Antibody Fv variants against a Burkholderiales Rieske protein

The target is a Rieske domain-containing protein from Burkholderiales, or possibly one domain of it. The binding site spans strands, loops and helical segments, and combines an acidic stretch with exposed hydrophobic side chains.

Target sequence: MQQNEKWEAACDAADFDGEEMMECRAGERDVLLVRLGDRIVACPAICPHLEERLAFGFADGNVLTCSKHLWQWDLDTGDPMGVAEKRLAVAPVRIENGKIFVDTGPLACGDH

Starting antibody Fv: VH: QVQLQESGPGLVKPSETLSLTCTVSGFKVKKRPLHWVRQAPGKGLEWLGVIAFKGETDYNTPFTSRLTISVDTSKNQFSLKLSSVTAADTAVYYCARIVTARFDHWGQGTLVTVSS VL: EIVLTQSPDFQSVTPKEKVTITCRASQSVGQFFHWYQQKPDQSPKLLIKHVSTLESGIPSRFSGSGSGTDFTLTINSLEAEDAATYYCQQTLGRSSTFGQGTKLEIK

A model of the two together, with the target as the first chain:
């Protein structure tokens, strides 16, 4: 089944300015915004492994590390790295009119 | 500019409840996990607990029956209550925020003395 | 509970000397490991984040290293202002623990 784009307002851009990570609500989903150099991506707020909040982890380069069991993902692709056994959904982000929007379409499919 | 500042009574009687507030500026309390840490005079740092998104809390095991951490988003504050205090709870209490799994900003600390 | 054990507890050192402080974790903490400096009557100050990354504004004489359970803070040419107590910290998961501290004094 093809996923349609579903852009949802997540937060004011000023709230994320100067921050590395921030959890927001986008539509019905809790998402984590992650700054990767000059761009921002989004992922689910909860680690796919064991329901830990990814905001307790950290990103270095394109690699997000979960703080509970050290699962890692490439945030460009969502690919698992190291000991991680599940993909992490990664969603596009854009800024318009001082607000951050997240395309939650990619986030809807990942839990089955 | 990010700042955190602890406030509350400096003296608490044994068996009563210690209550502190951390007032923050430069960020919204609902957007970050926020921690309490204490330091008894001449001793090391002891982590007490965290409040995270949607009011989720996690407390250091010795404190699970006595500690409550809460947030007031309208005042941009979070607070600590520690019940049934004894002299062993005399310490400097710090609030701190976490960013990318590290404490990047701490309050100045406030001394609370438990004494009759 | 993850226990962090620092060594030494106390060290008296001469300026310009190299100082090494170690911290051992009771289990692997990955890169969820940090070093703090605390001067008397001050709050802790972050020095080194994620094992080896220097926090902005911290002098380059400070460095961190290690992996798994064994970590080291190094001060390569001690300055008088470095007299302080140093703490290691782990932040794996939602909780945190600190080492017991290492006090450095200048002779």
């Amino acid at each position: 089944m093809q996923q349609n784009e579903k852009w949802e307002a997540a937060c004011d851009a000023a709230d994320f300015d100067g921050e590395e990570m921030m959890e927001c609500r986008a539509g019905e989903r809790d998402v984590l915004l992650v700054r990767l150099g000059d761009r921002i991506v989004a992922c689910p707020a909860i680690c796919p492994h064991l329901e830990e909040r990814l905001a307790f982890g950290f990103a270095d380069g394109n690699v997000l590390t979960c703080s509970k069991h050290l699962w890692q993902w490439d945030l460009d692709t969502g690919d698992p790295m190291g000991v991680a056994e599940k993909r992490l959904a990664v969603a596009p982000v854009r800024i318009e009119n001082g607000k951050i929007f997240v395309d939650t379409g990619p986030l809807a499919c990942g839990d089955h | 500019q990010v700042q955190l500042q602890e406030s509350g009574p400096g003296l608490v009687k044994p068996s009563e409840t210690l209550s502190l507030t951390c007032t923050v500026s430069g960020f919204k309390v609902k957007k970050r996990p926020l921690h309490w840490v204490r330091q008894a005079p001449g001793k090391g740092l002891e982590w007490l607990g965290v409040i995270a998104f949607k009011g989720e809390t996690d407390y250091n095991t010795p404190f699970t029956s006595r500690l409550t951490i809460s947030v007031d988003t309208s005042k941009n504050q979070f607070s600590l209550k520690l019940s049934s205090v004894t002299a062993a709870d005399t310490a400097v209490y710090y609030c701190a925020r976490i960013v990318t799994a590290r404490f990047d900003h701490w309050g100045q600390g406030t001394l609370v003395t438990v004494s009759s | 509970e993850i226990v962090l054990t620092q060594s030494p507890d106390f060290q008296s050192v001469t300026p310009k000397e190299k100082v090494t402080i170690t911290c051992r974790a009771s289990q692997s903490v990955g890169q969820f490991f940090h070093w703090y400096q605390q001067k008397p009557d001050q709050s802790p100050k972050l020095l080194i984040k994620h094992v080896s990354t220097l926090e902005s504004g911290i002098p380059s004489r400070f460095s961190g290293s290690g992996s798994g359970t064994d970590f080291t803070l190094t001060i390569n040419s001690l300055e008088a202002e470095d007299a302080a107590t140093y703490y290691c910290q782990q932040t794996l998961g939602r909780s945190s623990t600190f080492g017991q501290g290492t006090k450095l004094e200048i002779k």

Numbering runs sequentially along each chain, not by an antibody scheme. Binder residues are marked heavy-chain or light-chain, and all others belong to the target. Every structure and outcome here comes from computation, not measurement.

1. Heavy-chain K54, in CDR-H2, forms a salt bridge with target D30 but sits near the positive R25. Is K54G predicted to improve recognition of the target? Result: No; predicted recognition is about the same, and the starting design stays. Glycine only grazes R53, while heavy-chain F53 gains contact with D30. Losing an attraction and a repulsion together may roughly cancel out.

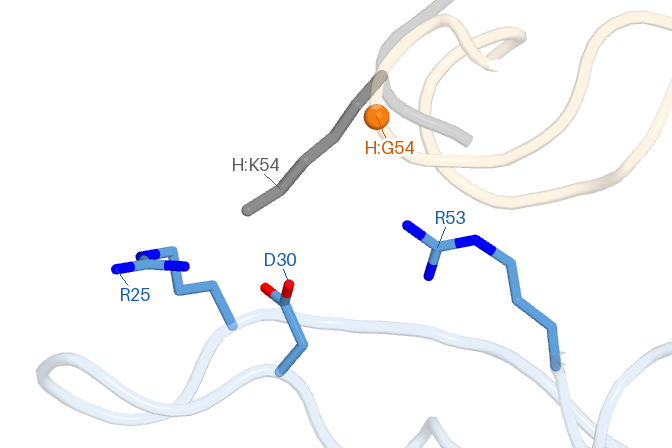
Heavy-chain K54G near R25, D30 and R53, with the old side chain gray, the new one orange and target residues blue. These views use one predicted model apiece and draw its polar contacts as dashes; the description keeps to bonds found in a majority of the models.

2. Heavy-chain K31, in CDR-H1, rests against target M22. Does K31H weaken or strengthen modelled binding? Result: It strengthens modelled binding greatly, and this variant becomes the best design so far. Histidine keeps M22, reaches C24 and hydrogen-bonds to the backbone of E23, with a backbone-to-backbone bond there too. The compact polar ring probably fits this strand better than a flexible lysine.

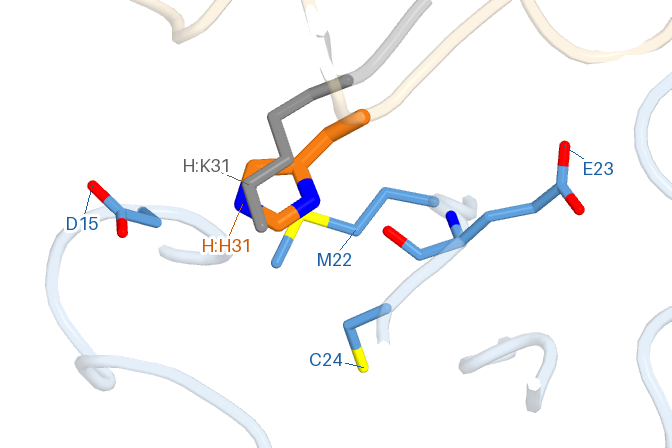
Heavy-chain K31H with target M22, E23 and C24.

3. Heavy-chain R97, in CDR-H3, forms a salt bridge with target E19, and light-chain H50, in CDR-L2, touches F58. By best estimate, does heavy-chain R97H with light-chain H50F strengthen, weaken or preserve binding? Result: It weakens binding, by this estimate, and neither mutation is kept. The phenylalanine still meets F58, but the new histidine has no stable target contact. The lost salt bridge is the likelier cause, though the mutations are not separated here.

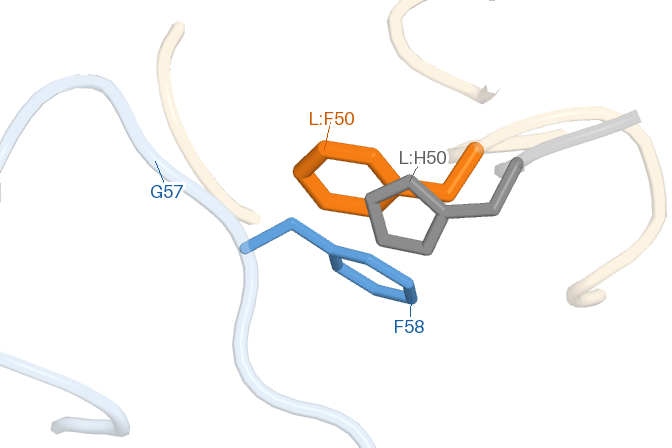
Light-chain H50F with target G57 and F58.

4. Heavy-chain F53, in CDR-H2, lies against target E23, C24, D30 and R53, while light-chain F32, in CDR-L1, covers G57, F58, T65, S67 and L70. What is the predicted impact of heavy-chain F53G with light-chain F32S? Result: Predicted binding strength falls sharply, and the pair is dropped. The complex cannot be modelled reliably, so the new contacts are unknown. Removing both rings presumably costs too much packing surface.

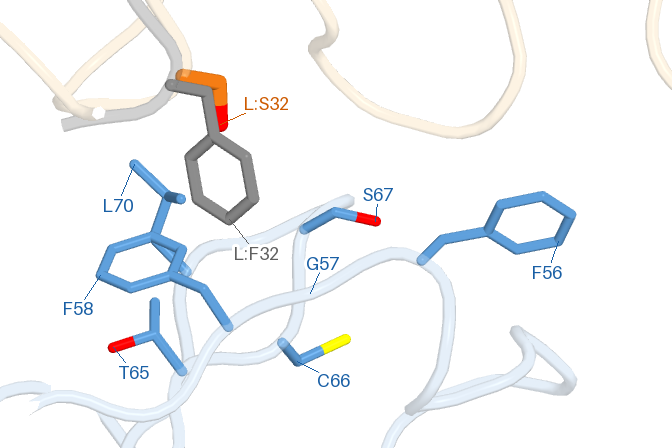
Light-chain F32S with target G57, F58, T65, S67 and L70.

5. Heavy-chain V99, in CDR-H3, leans on target E20. Does V99K confer improved recognition in the model? Result: No, modelled recognition is far worse, and valine stays. Lysine keeps the E20 contact and hydrogen-bonds to the G18 backbone, but heavy-chain H31 loses C24 and its backbone-to-backbone bond with E23. Although a positive charge looks suited to this acidic loop, the longer side chain may disturb the fit nearby.

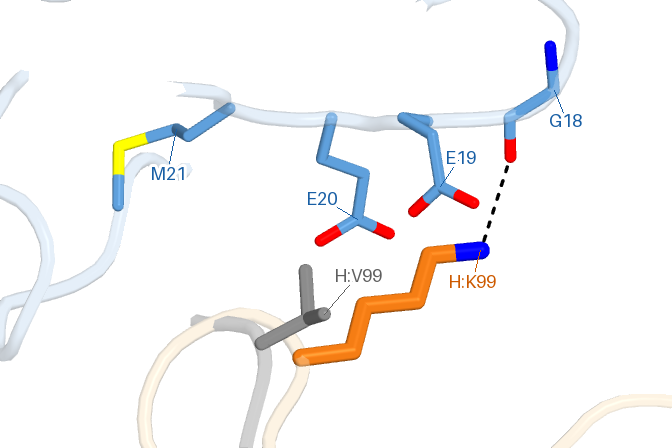
Heavy-chain V99K with target G18, E19, E20 and M21.

6. Heavy-chain R32, in CDR-H1, contacts target M22 and forms a salt bridge with E19. Is R32Y expected to weaken or strengthen binding? Result: It strengthens predicted binding and joins heavy-chain K31H in the best design so far. Tyrosine lies against E19 and M22 without the salt bridge, and heavy-chain H31 loses its backbone-to-backbone bond with E23. An aromatic ring may suit the methionine better, but the contacts do not clearly explain the gain.

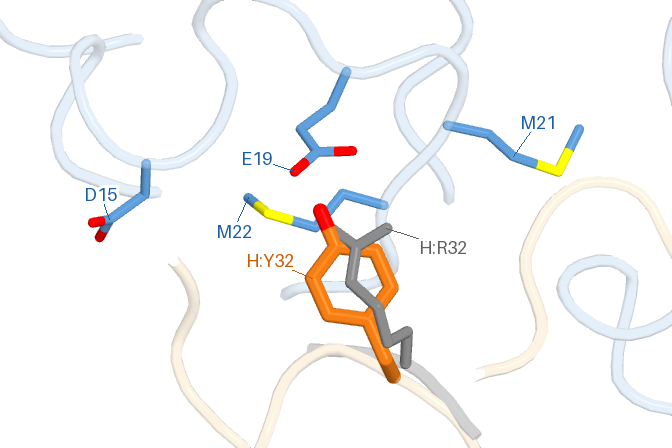
Heavy-chain R32Y with target D15, E19, M21 and M22.

7. Heavy-chain A52, in CDR-H2, touches target F56, and light-chain F32 spans G57, F58, T65, C66, S67 and L70. Is heavy-chain A52M with light-chain F32I estimated to strengthen, weaken or preserve binding? Result: The estimate is weaker binding, so both are set aside. Methionine still meets F56, but isoleucine retains only F58 and L70. The loss may reflect a branched side chain covering less than a flat ring, though methionine could contribute.

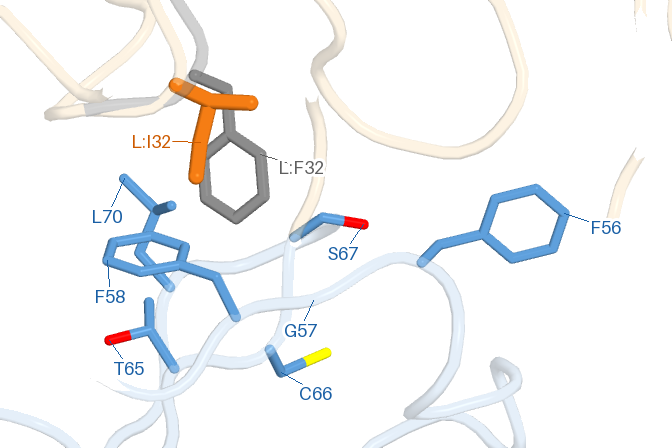
Light-chain F32I with target F58, T65, C66, S67 and L70.

8. Heavy-chain K28, in CDR-H1, forms salt bridges with target D12 and D15. How does K28V affect computed binding strength? Result: Computed strength is essentially unaffected, and lysine stays. Valine merely brushes D15. These salt bridges seem to add little, perhaps because water competes well for the charges.

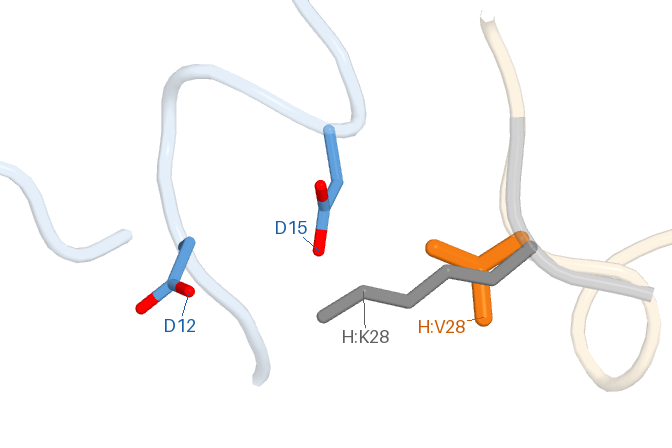
Heavy-chain K28V with target D12 and D15.

9. Heavy-chain R97 pairs its charge with target E19. Is R97I predicted to improve recognition? Result: No, predicted recognition worsens greatly, and arginine is retained. Isoleucine makes no lasting target contact. Further along CDR-H3, heavy-chain T100 loses F58 and heavy-chain A101 loses its backbone bond with G57. The arginine probably both complements the acidic loop and helps position CDR-H3.

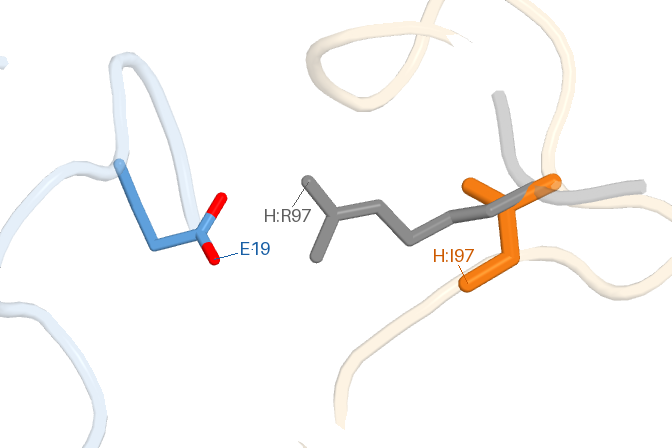
Heavy-chain R97I with target E19.

10. Light-chain L92, in CDR-L3, makes only glancing contact with target S67, K68 and L70. Does L92E weaken or strengthen modelled binding? Result: Neither; it is about steady in the model, and leucine stays. Glutamate skims S67 and forms no salt bridge with K68. A side chain so lightly engaged probably has little to lose.

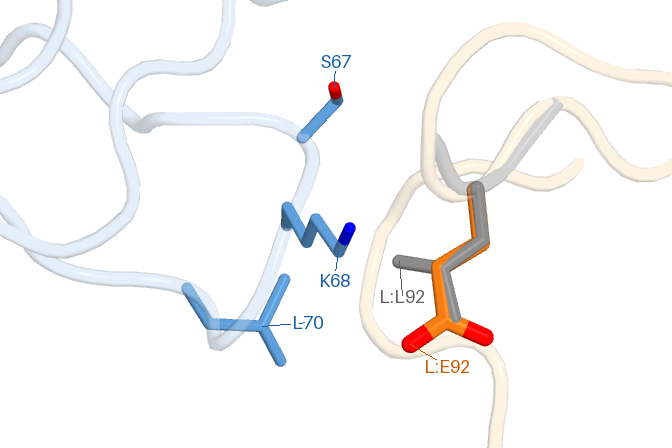
Light-chain L92E with target S67, K68 and L70.

11. Heavy-chain I98, in CDR-H3, has no stable target contact, while light-chain G93, in CDR-L3, shares a backbone hydrogen bond with S67. By best estimate, does heavy-chain I98Q with light-chain G93E strengthen, weaken or preserve binding? Result: It strengthens binding, by this estimate, and both mutations enter the best design so far. Glutamine settles against F56, while glutamate has no consistent target partner. Heavy-chain H31 regains its backbone bond with E23, light-chain L92 forms one with K68, and heavy-chain F53 reaches R25. The gain may come from small adjustments across the interface, and neither mutation can be credited alone.

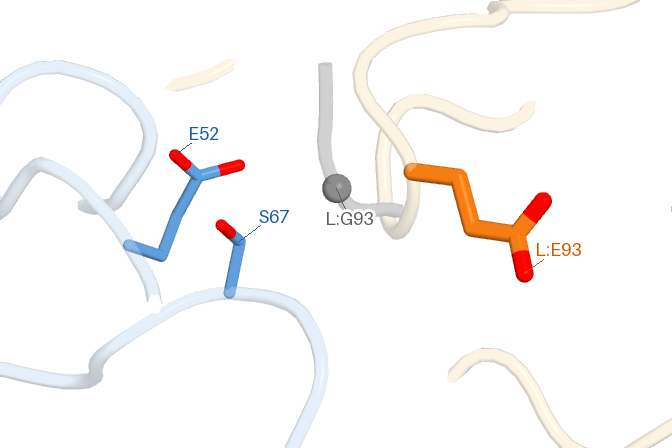
Light-chain G93E with target E52 and S67.

12. Heavy-chain Y32 lies against target E19 and M22, and heavy-chain V99 now just grazes E20 and M21. What is the predicted impact of Y32R with V99F? Result: Predicted binding strength decreases steeply, and neither is kept. Arginine restores the E19 salt bridge but lacks the M22 contact, while phenylalanine presses against E19 and E20. Undoing the tyrosine of variant 6 and adding bulk as in variant 5 could each play a part.

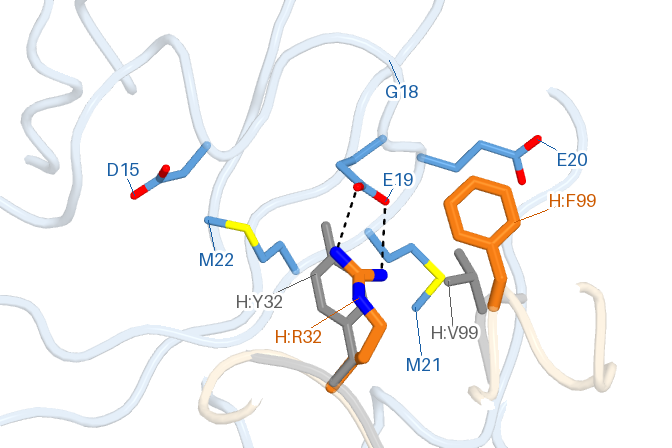
Heavy-chain Y32R and V99F with target E19, E20, M21 and M22.

13. Heavy-chain V99 lightly touches target E20 and M21, while heavy-chain A101, also in CDR-H3, contacts F58 and bonds backbone to backbone with G57. Does V99A with A101P improve modelled recognition? Result: No, modelled recognition worsens, and the pair is discarded. The new alanine has no steady contact, and proline meets F56 and G57 without the hydrogen bond. Proline's rigid backbone and missing amide hydrogen may be responsible, though trimming the valine may also matter.

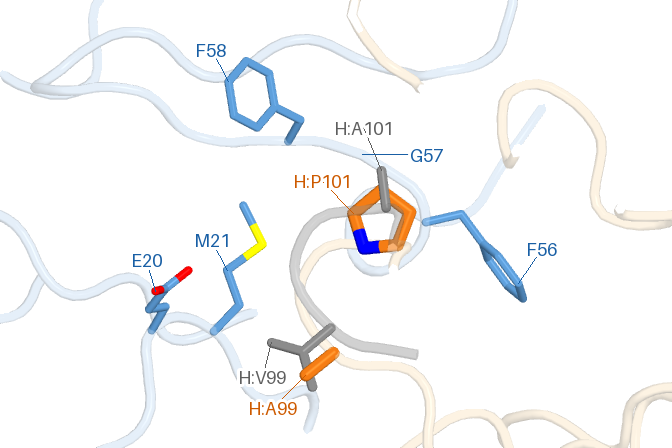
Heavy-chain V99A and A101P with target E20, M21, F56, G57 and F58.

14. Light-chain F32 covers target G57, F58, T65, C66, S67 and L70. Is F32K expected to weaken or strengthen binding? Result: It weakens predicted binding severely, so phenylalanine remains. Lysine holds only F58, and light-chain L92 loses its backbone bond with K68. Made alone, this mutation suggests that the patch needs a broad nonpolar face, which a slender charged chain cannot supply.

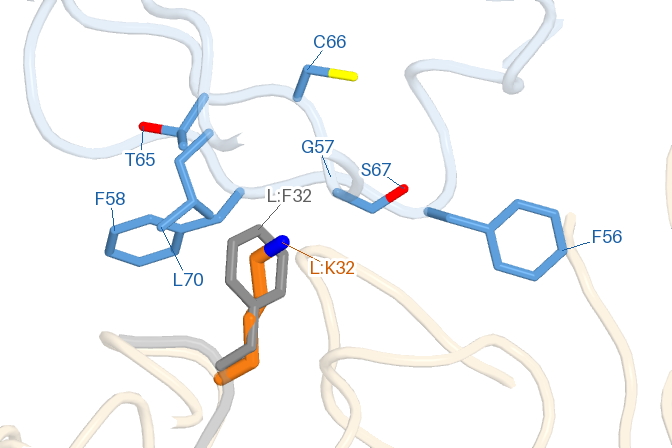
Light-chain F32K with target G57, F58, T65, C66, S67 and L70.

15. In CDR-H3, heavy-chain T100 hydrogen-bonds to target E20 and nestles against it, M21 and F58, while heavy-chain R102 forms a salt bridge with E20. Is T100S with R102K estimated to strengthen, weaken or preserve binding? Result: It roughly preserves binding, by this estimate, and the best design so far is unchanged. Lysine keeps the salt bridge, and serine trades threonine's contacts for a hydrogen bond to the A59 backbone. The conserved charge and new bond may offset the lost packing.

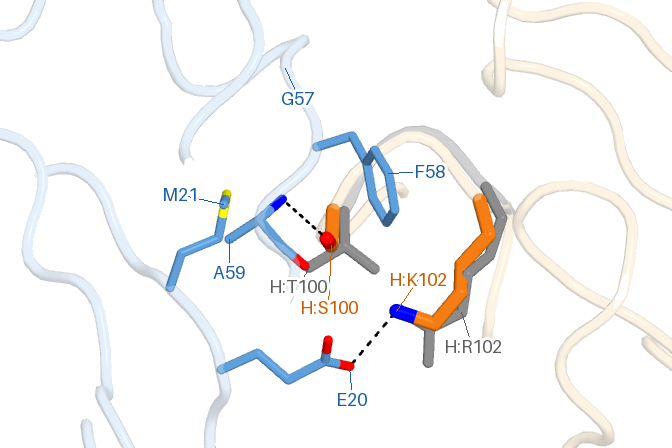
Heavy-chain T100S and R102K with target E20, M21, F58 and A59.

The best design overall is variant 11, which carries heavy-chain K31H, R32Y and I98Q and light-chain G93E. It is predicted to bind far better than the starting design, and its interface is modelled with confidence.

Final sequence: VH: QVQLQESGPGLVKPSETLSLTCTVSGFKVKHYPLHWVRQAPGKGLEWLGVIAFKGETDYNTPFTSRLTISVDTSKNQFSLKLSSVTAADTAVYYCARQVTARFDHWGQGTLVTVSS VL: EIVLTQSPDFQSVTPKEKVTITCRASQSVGQFFHWYQQKPDQSPKLLIKHVSTLESGIPSRFSGSGSGTDFTLTINSLEAEDAATYYCQQTLERSSTFGQGTKLEIK

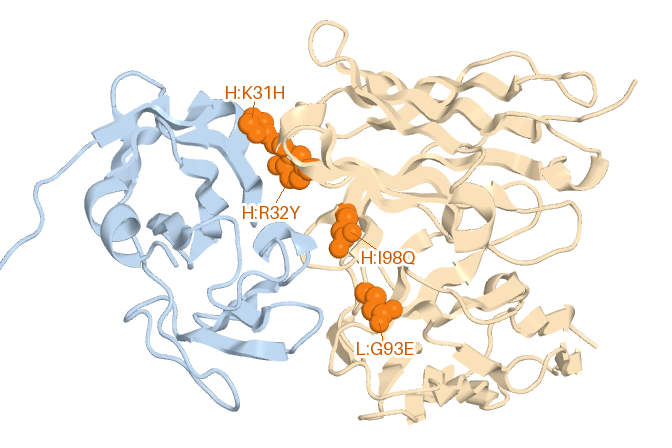
The whole final complex, with the target pale blue, the binder pale orange and side chains that differ from the start as orange spheres.

What does this target want from a binder? The predictions favor rings on its exposed surfaces. The clearest case is light-chain F32, over the patch around target F58 and L70, since every variant replacing it fares worse. Along the target strand from M22 to R25, they favor heavy-chain H31 for packing and hydrogen bonds, and tyrosine over arginine at heavy-chain position 32. Heavy-chain F53 probably helps there too, though it is never changed alone.

At the acidic loop, the predictions favor heavy-chain R97 opposite target E19. Either arginine or lysine at heavy-chain position 102 can pair with E20, and valine is the best of the residues tried at heavy-chain position 99. Heavy-chain Q98, which joins heavy-chain P33, V50 and A52 around target F56, is favored as a pair with light-chain E93.

Heavy-chain K28 and K54 and light-chain L92 tolerate the mutations tried, so a salt bridge or contact alone does not make a position important. The predictions argue against removing the light-chain F32 ring, replacing heavy-chain R97, enlarging heavy-chain V99 and, less certainly, putting proline where heavy-chain A101 bonds to the target backbone.